The target is a transcriptional regulator of the ArsR family from Actinomycetes, and the binder is an antibody Fv. The site spans the end of a helix, the loop that follows, a second helix and neighbouring strands. All structures and outcomes described here are unverified predictions from a structural model, not measurements.

Target: MSADAVFAALGDPTRRHIVETLAAAPATATVLSKDLPMSRQAVAKHLAMLSAAELVSAERRGRETLYTLRLEPLREVTRWVETVGDEWADRLSRLERAIRD

Starting design: VH: DVQLQESGPSLVKPSQTLSLTCSVTGDPLTNLAWSWIRKFPGNRLEYMGYVFFSGRTNYNPSLKSRISITRDTSKNQYYLDLNSVTTEDTATYYCANGYLEYWGQGTLVTVSA VL: DIVLTQSPATLSVTPGNSVSLSCRASQSIDFFLHWYQQKSHESPRLLIKFADTLASGIPSRFSGSGSGTDFTLSINSVETEDFGMYFCQQTYSSPSTFGGGTKLEIK

The two are predicted to dock like this:
């Protein structure tokens, strides 16, 4: 899973809200739609996008699908952010030494 | 292995703010939401609310004007503030993760003059 | 708020016998019903999630069933460590609510 797919999936505020709600408890599109200003079908479309990025897993329960948050793709994003941060720290350290010389 | 522990005063006077701390250990970012639940005398449980790692909250409407749940991620601590308490707020207070799989030991808070 | 009514309030049983505990919701909550055990001086312990799914580390003598408004927790061959309070919880609609509890005690 590339960081690009995760960033694209989480670029929408509604999808971020859905992720936060699922962090508290697994849910169906029906349950999620109770707190969102959109139809159940619109919520299901957002969940499909999150599922394509592997940010949620789906379990069929009768006529409903239960979605559970998956954290594994977020680790790739976290690793990338940490790498960028470490590179900036290294650059600042080299500049500091060069100025003192 | 996730461990939670509540701390704070065991006695609070009416009209004051009840403030509790939940300290979490052993959770390397696998839980993204934290809840407060209380148990009244007589074994009635009430879900009070939760806070997400982003700071976003969801409160029981019965408490919405009095409750604040916050976090300090640098300390891995979560806080409950309940304003304007009365004797009816006497309960055992629990912190838990969002899925209510891990619970603290609970702390009894008595509200009396 | 969704009201969960647990019955009976108290259930006396001889160890080795099987029991069933009831939780009824004031409206349909689909399968969003969870069961907890609480022994004296302990914190609640999740037993069953989503009506019928055994939580991690819970013995197979516990099972759950039901959907909609009527739910059952079953304990096959009750053991002495099973005595205590049992609560149901719904997460279908905010705010989440709990039942009043069933006390399981030794006969």

Residues are numbered sequentially along each chain. Each round mutates the baseline, the best design so far, and is judged against it.

The first round makes light-chain F31H in CDR-L1, where the phenylalanine rests against target R61 and L66. With this mutation, the binder is predicted to grip the target far worse, and the starting design stays. The variant has no reliable modelled placement. A smaller, more polar ring probably covers the leucine and the arginine's aliphatic stem less well.

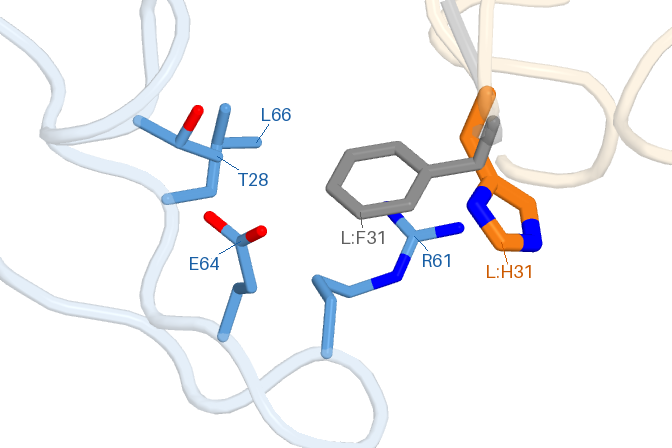
Light-chain F31H near target T28, R61, E64 and L66, with the old side chain gray, the new one orange and target residues blue. Only one of the repeated predictions is pictured each time, with dashes for its possible hydrogen bonds; the description keeps to bonds found in a majority of the models.

Round 2 combines heavy-chain A33P with light-chain F32P and T53N. The alanine meets target A23 and A24, the phenylalanine covers A27, T28, V31 and L66, and the threonine grazes R61. The binder is expected to bind far less tightly, so the set is dropped. No dependable pose emerges. Prolines restrict the backbone and may distort both CDR1 loops, though no mutation is tested separately.

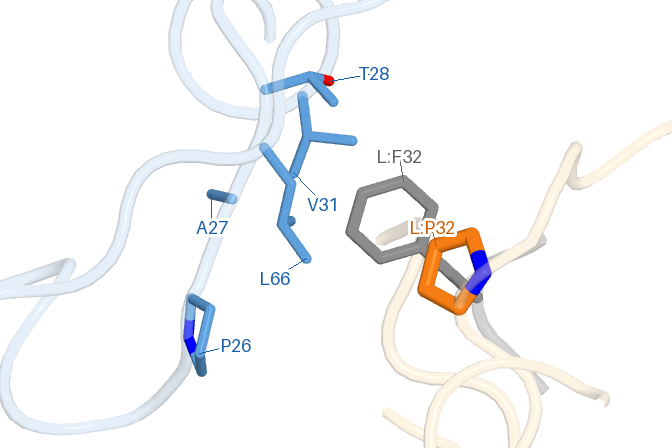
Light-chain F32P, laid onto the earlier design's pose, beside target P26, A27, T28, V31 and L66.

Round 3 tries heavy-chain T30K, at a CDR-H1 position that only brushes target L71. Against the baseline, this is predicted to make a better binder, and it is carried forward. The lysine touches L71 just as lightly, so its contacts do not explain the gain.

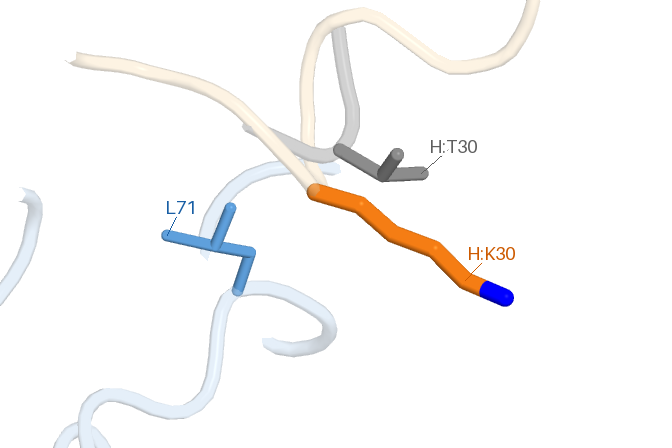
Heavy-chain T30K beside target L71.

Round 4 makes heavy-chain D27E, L29N and Y99I. In the baseline, D27 forms a salt bridge with target R75, and L29 leans on the same arginine. Y99, in CDR-H3, hydrogen-bonds to the backbone of target L22 and lies along A23 through P26. The combination is likely detrimental to binding and is discarded. The new residues at 27 and 29 lose steady contact, heavy-chain R56 stops resting on target E20, and the isoleucine meets only A25. Lacking tyrosine's reach and hydroxyl, it plausibly contributes to the decline.

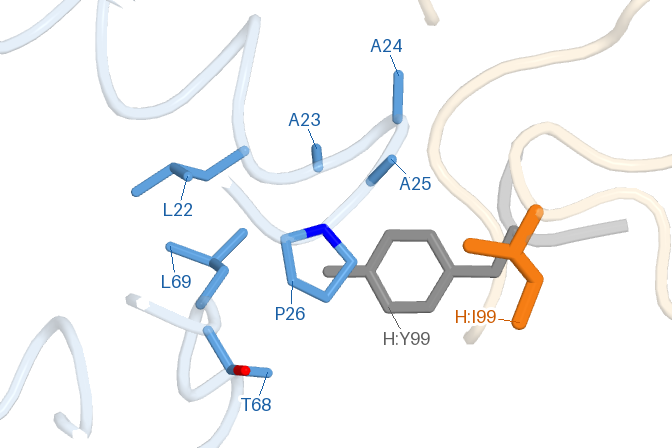
Heavy-chain Y99I with target L22 through P26, T68 and L69.

Round 5 brings together heavy-chain G26L and R56T and light-chain F32L. G26 has no steady contact, R56 lies against target H17 and forms a salt bridge with E20, and F32 covers A27, T28, V31 and L66. With these mutations, the baseline is predicted to be outperformed, and all three are kept. Heavy-chain L26 stays off the target, T56 hydrogen-bonds to E20, and light-chain L32 merely skims P26, V31 and L66. Heavy-chain A33 replaces heavy-chain L32 against target A23, light-chain T91 gains A25, and the R75 contacts disappear. Smaller side chains may let the Fv settle differently over the loop, but the credit cannot be divided.

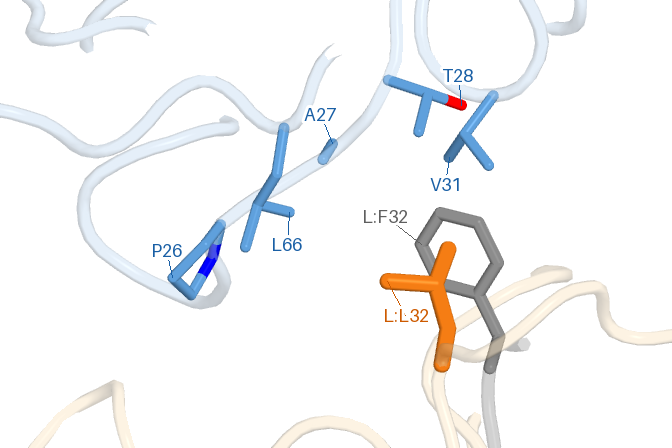
Light-chain F32L among target P26, A27, T28, V31 and L66.

Round 6 tests heavy-chain N31Y, where the CDR-H1 asparagine has no lasting contact. Grafting it onto the baseline leaves the predicted grip about the same, and it is not adopted. The tyrosine only grazes target L71, probably burying too little surface to matter.

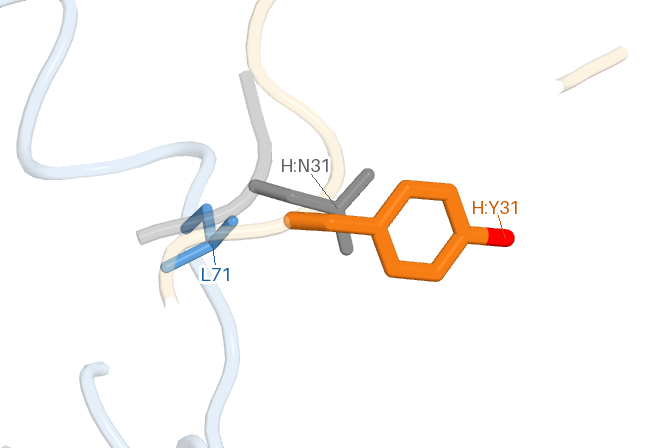
Heavy-chain N31Y near target L71.

Round 7 makes heavy-chain L32W and Y99W and light-chain F31Y. The leucine touches target L71, the tyrosine spans L22 through P26, and the phenylalanine meets T28, R61 and L66. This binder is modelled as gripping far worse, and the baseline stands. Heavy-chain W32 adds target L74, while W99 hydrogen-bonds to the backbones of L22 and A23 and reaches T68. Light-chain Y31 loses T28. The contacts hardly explain so large a fall, although the bulkier rings may fit only with strain.

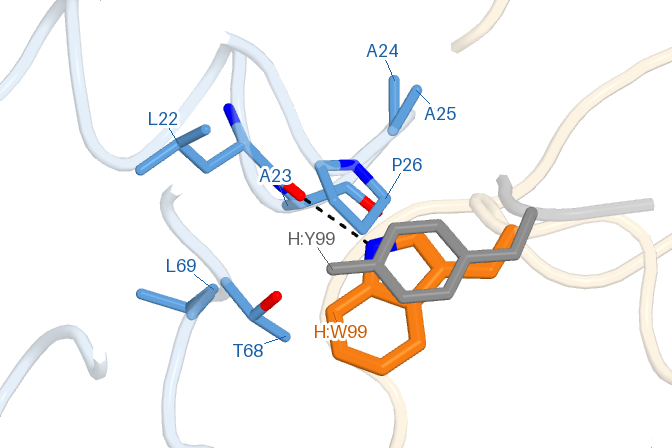
Heavy-chain Y99W with target L22 through P26, T68 and L69.

Round 8 combines heavy-chain Y50K, G98T and Y99F with light-chain L32F. Y50 rests on target A24, G98 brushes A23 and A24, Y99 bonds to the L22 backbone, and L32 skims P26, V31 and L66. The binder is expected to bind far less tightly, and nothing is kept. The lysine scarcely reaches A24, the threonine contacts both alanines, and light-chain F32 regains its original partners. F99 makes a backbone hydrogen bond with A24 and touches A25, but loses L22. Removing the hydroxyl and putting a charge beside a nonpolar patch are both plausible costs.

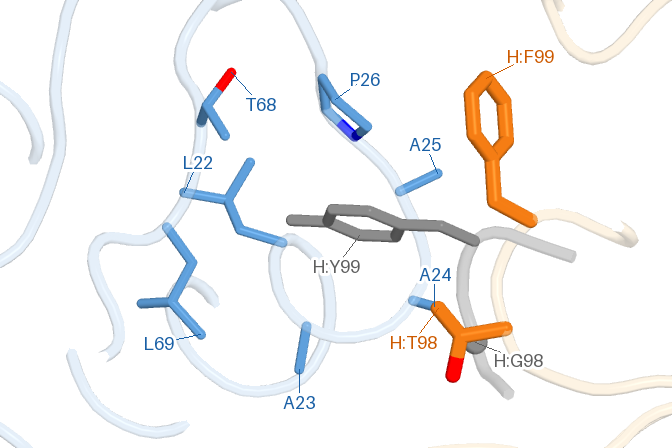
Heavy-chain Y99F and G98T with target L22 through P26, T68 and L69.

Round 9 makes heavy-chain Y99N with light-chain D52G and T91A. The tyrosine lies along target L22 through P26, the aspartate forms a salt bridge with R61, and the threonine touches A25. Against the baseline, the set is predicted to give a far poorer binder and is dropped. The model cannot place it with confidence. Asparagine can donate a hydrogen bond, but is probably too short to substitute for tyrosine.

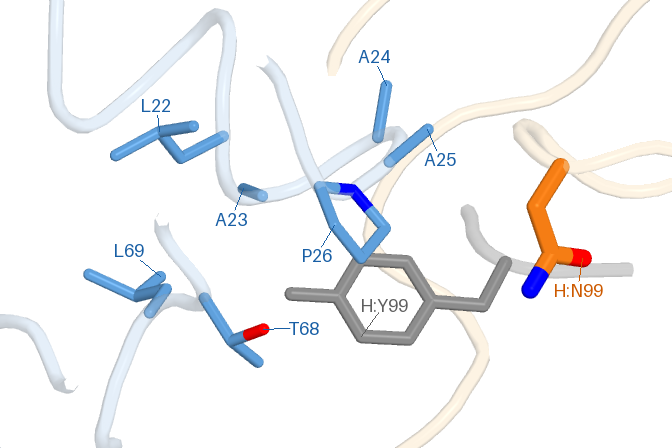
Heavy-chain Y99N with target L22 through P26, T68 and L69.

Round 10 isolates light-chain D52G, at the CDR-L2 aspartate paired with target R61. It is likely neutral for binding, and the baseline keeps its aspartate. The glycine makes no steady contact, so the salt bridge appears dispensable, perhaps because water competes for both charges. This points to the other mutations as the main trouble in round 9.

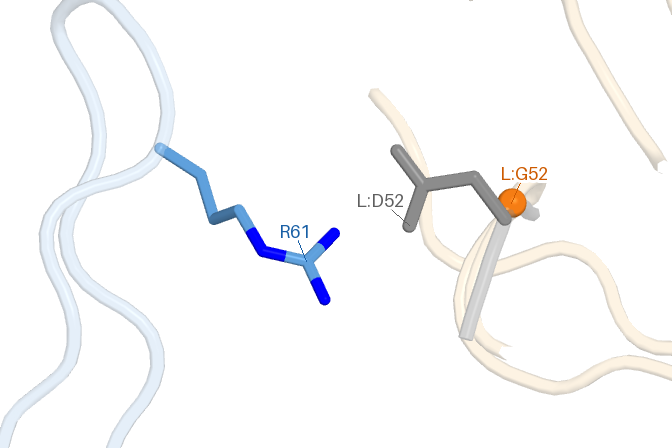
Light-chain D52G beside target R61.

Round 11 tries heavy-chain N31I, Y50K and Y99M with light-chain S93D. N31 is off the target, Y50 meets A24, Y99 spans L22 through P26, and S93 brushes K34. The baseline is predicted to remain the better binder and is retained. The pose shifts, with neither the isoleucine nor the lysine in steady contact. The aspartate lies against K34, while the methionine makes a backbone bond with A24 and touches A25 but loses L22. The contact with K34 seems unable to offset the loss of both tyrosines.

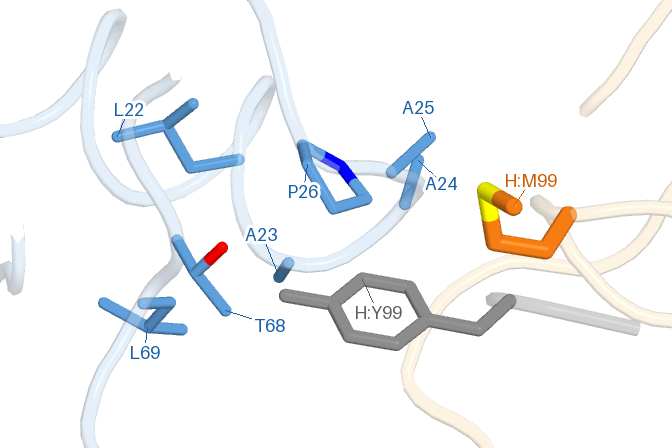
Heavy-chain Y99M with target L22 through P26, T68 and L69.

Round 12 makes light-chain Y92F in CDR-L3, where the tyrosine rests on target V31 and K34 and has a backbone hydrogen bond with K34. The mutation leaves the predicted grip essentially unchanged and is not taken up. Phenylalanine contacts T30, V31 and K34, without that bond. Here the ring seems to matter more than the hydroxyl.

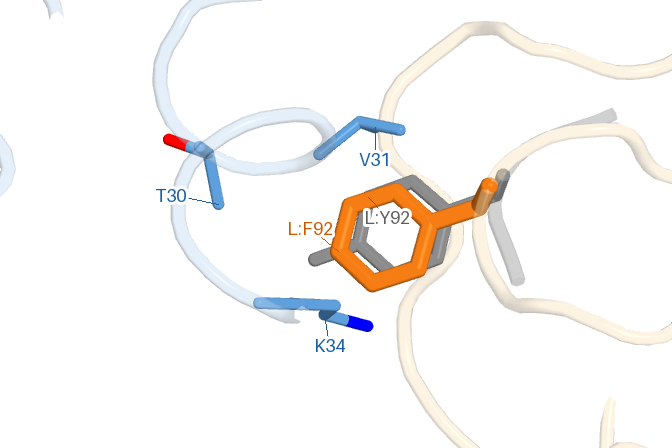
Light-chain Y92F against target T30, V31 and K34.

Round 13 combines heavy-chain Y50I and S54K with light-chain L32P. Y50 covers target A24, S54 grazes E20, and L32 skims P26, V31 and L66. The binder is predicted to grip far worse, and the set is rejected. No trustworthy pose is found. As in round 2, proline may deform CDR-L1, and the missing ring at heavy-chain 50 may add to the cost.

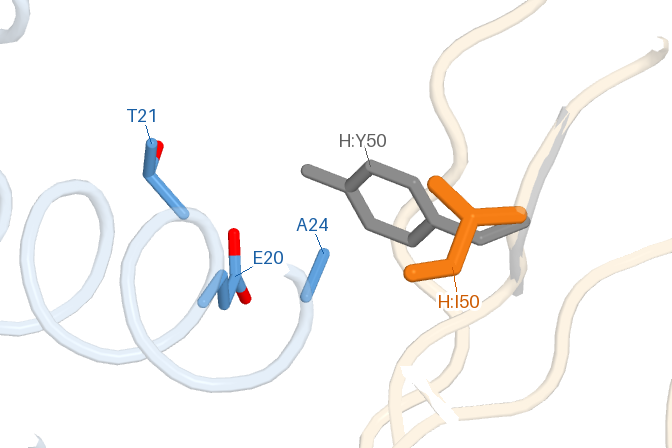
Heavy-chain Y50I, laid onto the earlier design's pose, near target E20, T21 and A24.

Round 14 makes heavy-chain F52E, S54R and Y99F with light-chain L32F. F52 lies against target E20 and A23, S54 grazes E20, Y99 bonds to L22, and L32 lightly touches P26, V31 and L66. Binding is expected to be far weaker, so the baseline stays. The arginine forms a salt bridge with E20 but approaches target R16, and the glutamate sits close to E20. Light-chain F32 recovers its original contacts, while heavy-chain F99 again loses L22. Like-charge repulsion and the missing hydroxyl probably outweigh the new bridge.

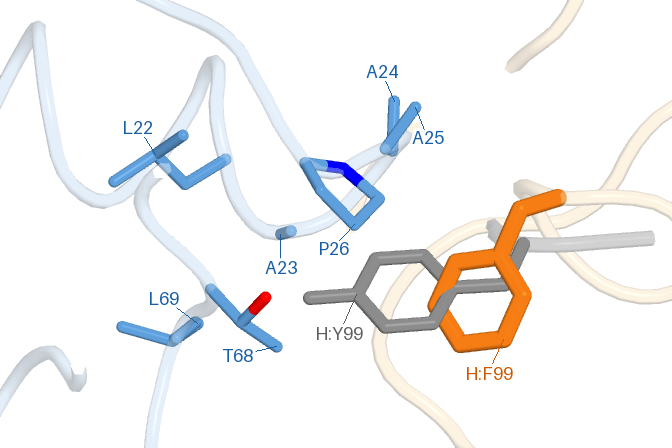
Heavy-chain Y99F with target L22 through P26, T68 and L69.

Round 15 brings heavy-chain N31Y, T56H and G98S together with light-chain D30Q. N31 has no steady partner, T56 hydrogen-bonds to target E20, G98 brushes A23 and A24, and D30 sits near the like-charged E64. Against the baseline, these are predicted to make a better binder, and all four are carried forward. Y31 stays off the target and H56 keeps the E20 bond. S98 hydrogen-bonds to the A23 backbone and rests on A24, while Q30 hydrogen-bonds to T28, T30 and E64. Since N31Y alone is neutral, the likeliest explanation is the serine's new bond and the glutamine's exchange of repulsion for hydrogen bonding, though neither is isolated.

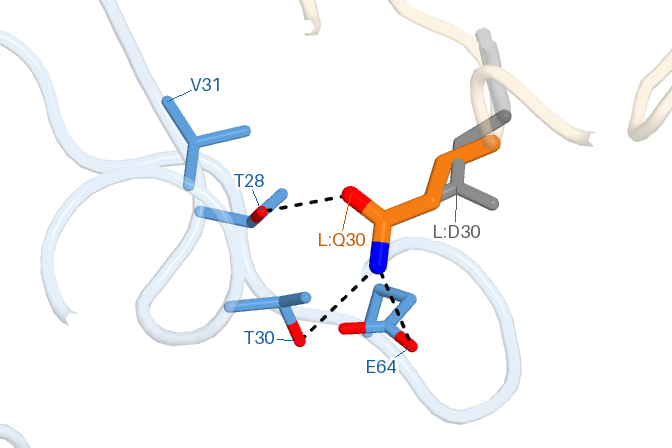
Light-chain D30Q among target T28, T30, V31 and E64.

Round 16 tests heavy-chain P28S, at a CDR-H1 position without steady target contact. It is likely neutral for binding and is left out. The serine is equally uninvolved, and the loop apparently tolerates losing proline's rigidity.

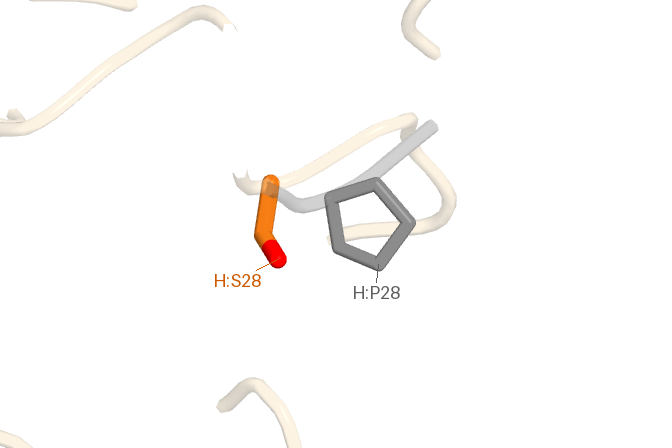
Heavy-chain P28S, with the old binder laid onto the new pose and no target residue close enough to draw.

Round 17 makes heavy-chain L32F, F52I and S98P with light-chain L32F. The heavy-chain leucine meets target A23 and L71, F52 meets E20 and A23, and S98 bonds to the A23 backbone. The light-chain leucine skims P26, T28, V31 and L66. The baseline is predicted to be the better binder and is kept. Heavy-chain F32 adds target L69 and I52 keeps both partners, but the proline loses the A23 bond. Light-chain F32 regains its original contacts, while light-chain Q30 loses its bonds to T28 and T30. The extra nonpolar contact probably fails to repay these lost hydrogen bonds.

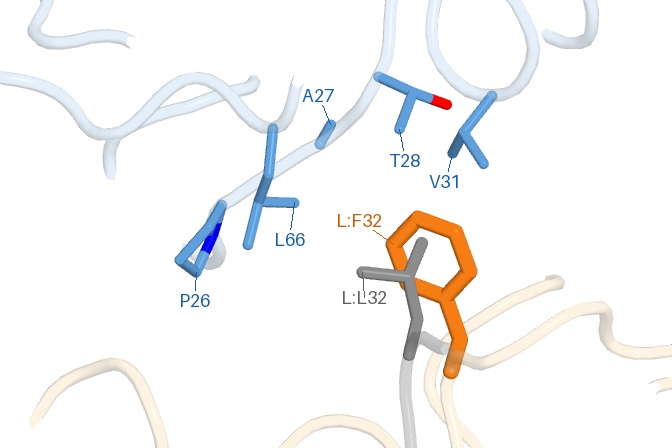
Light-chain L32F among target P26, A27, T28, V31 and L66.

Round 18 combines heavy-chain P28S with light-chain Y92F and S96T. Only Y92 engages the target steadily, at T30, V31 and K34. Grafting these onto the baseline leaves the predicted grip about the same, and none is adopted. Phenylalanine preserves the contacts, including the backbone bond with K34, and the other positions remain uninvolved, consistent with rounds 12 and 16.

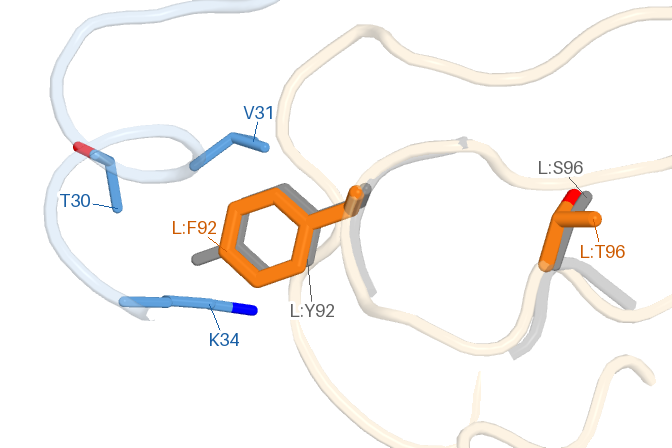
Light-chain Y92F and S96T with target T30, V31 and K34.

The best design is that of round 15, with a confidently modelled interface and far better predicted binding than the start. It carries heavy-chain G26L, T30K, N31Y, R56H and G98S, and light-chain D30Q and F32L.

Final design: VH: DVQLQESGPSLVKPSQTLSLTCSVTLDPLKYLAWSWIRKFPGNRLEYMGYVFFSGHTNYNPSLKSRISITRDTSKNQYYLDLNSVTTEDTATYYCANSYLEYWGQGTLVTVSA VL: DIVLTQSPATLSVTPGNSVSLSCRASQSIQFLLHWYQQKSHESPRLLIKFADTLASGIPSRFSGSGSGTDFTLSINSVETEDFGMYFCQQTYSSPSTFGGGTKLEIK

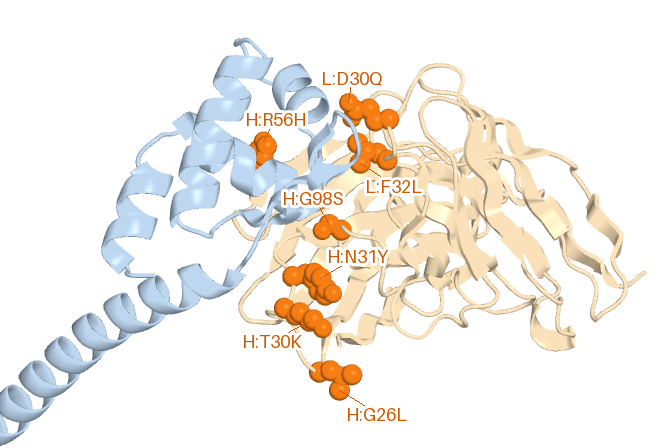
The whole final complex, with the target pale blue, the binder pale orange and side chains that differ from the start as orange spheres.

The predictions favor a binder that covers target L22 through P26, where small side chains leave the backbone accessible. Heavy-chain Y99 offers both a flat ring and a hydrogen bond to L22; every variant replacing it fares worse, though always alongside other mutations. Beside it, the favored design has a small donor at heavy-chain 98, aromatics at 50 and 52 over target A24 and A23, leucine at 32 against L71, and a hydrogen-bonding partner for E20 at 56.

On the light chain, the predictions favor phenylalanine at 31 against target R61 and L66, a neutral amide at 30 facing T28, T30 and E64, and an aromatic ring at 92 over V31 and K34. Leucine at light-chain 32 accompanies the better designs, while light-chain F50, never varied, covers P26 and L66. The salt bridge to R61 appears optional. The predictions argue against histidine at light-chain 31 and, less directly, against prolines at contacting loop positions, acids facing target E20 or E64, lysine beside A24, and bulk added merely to touch more surface.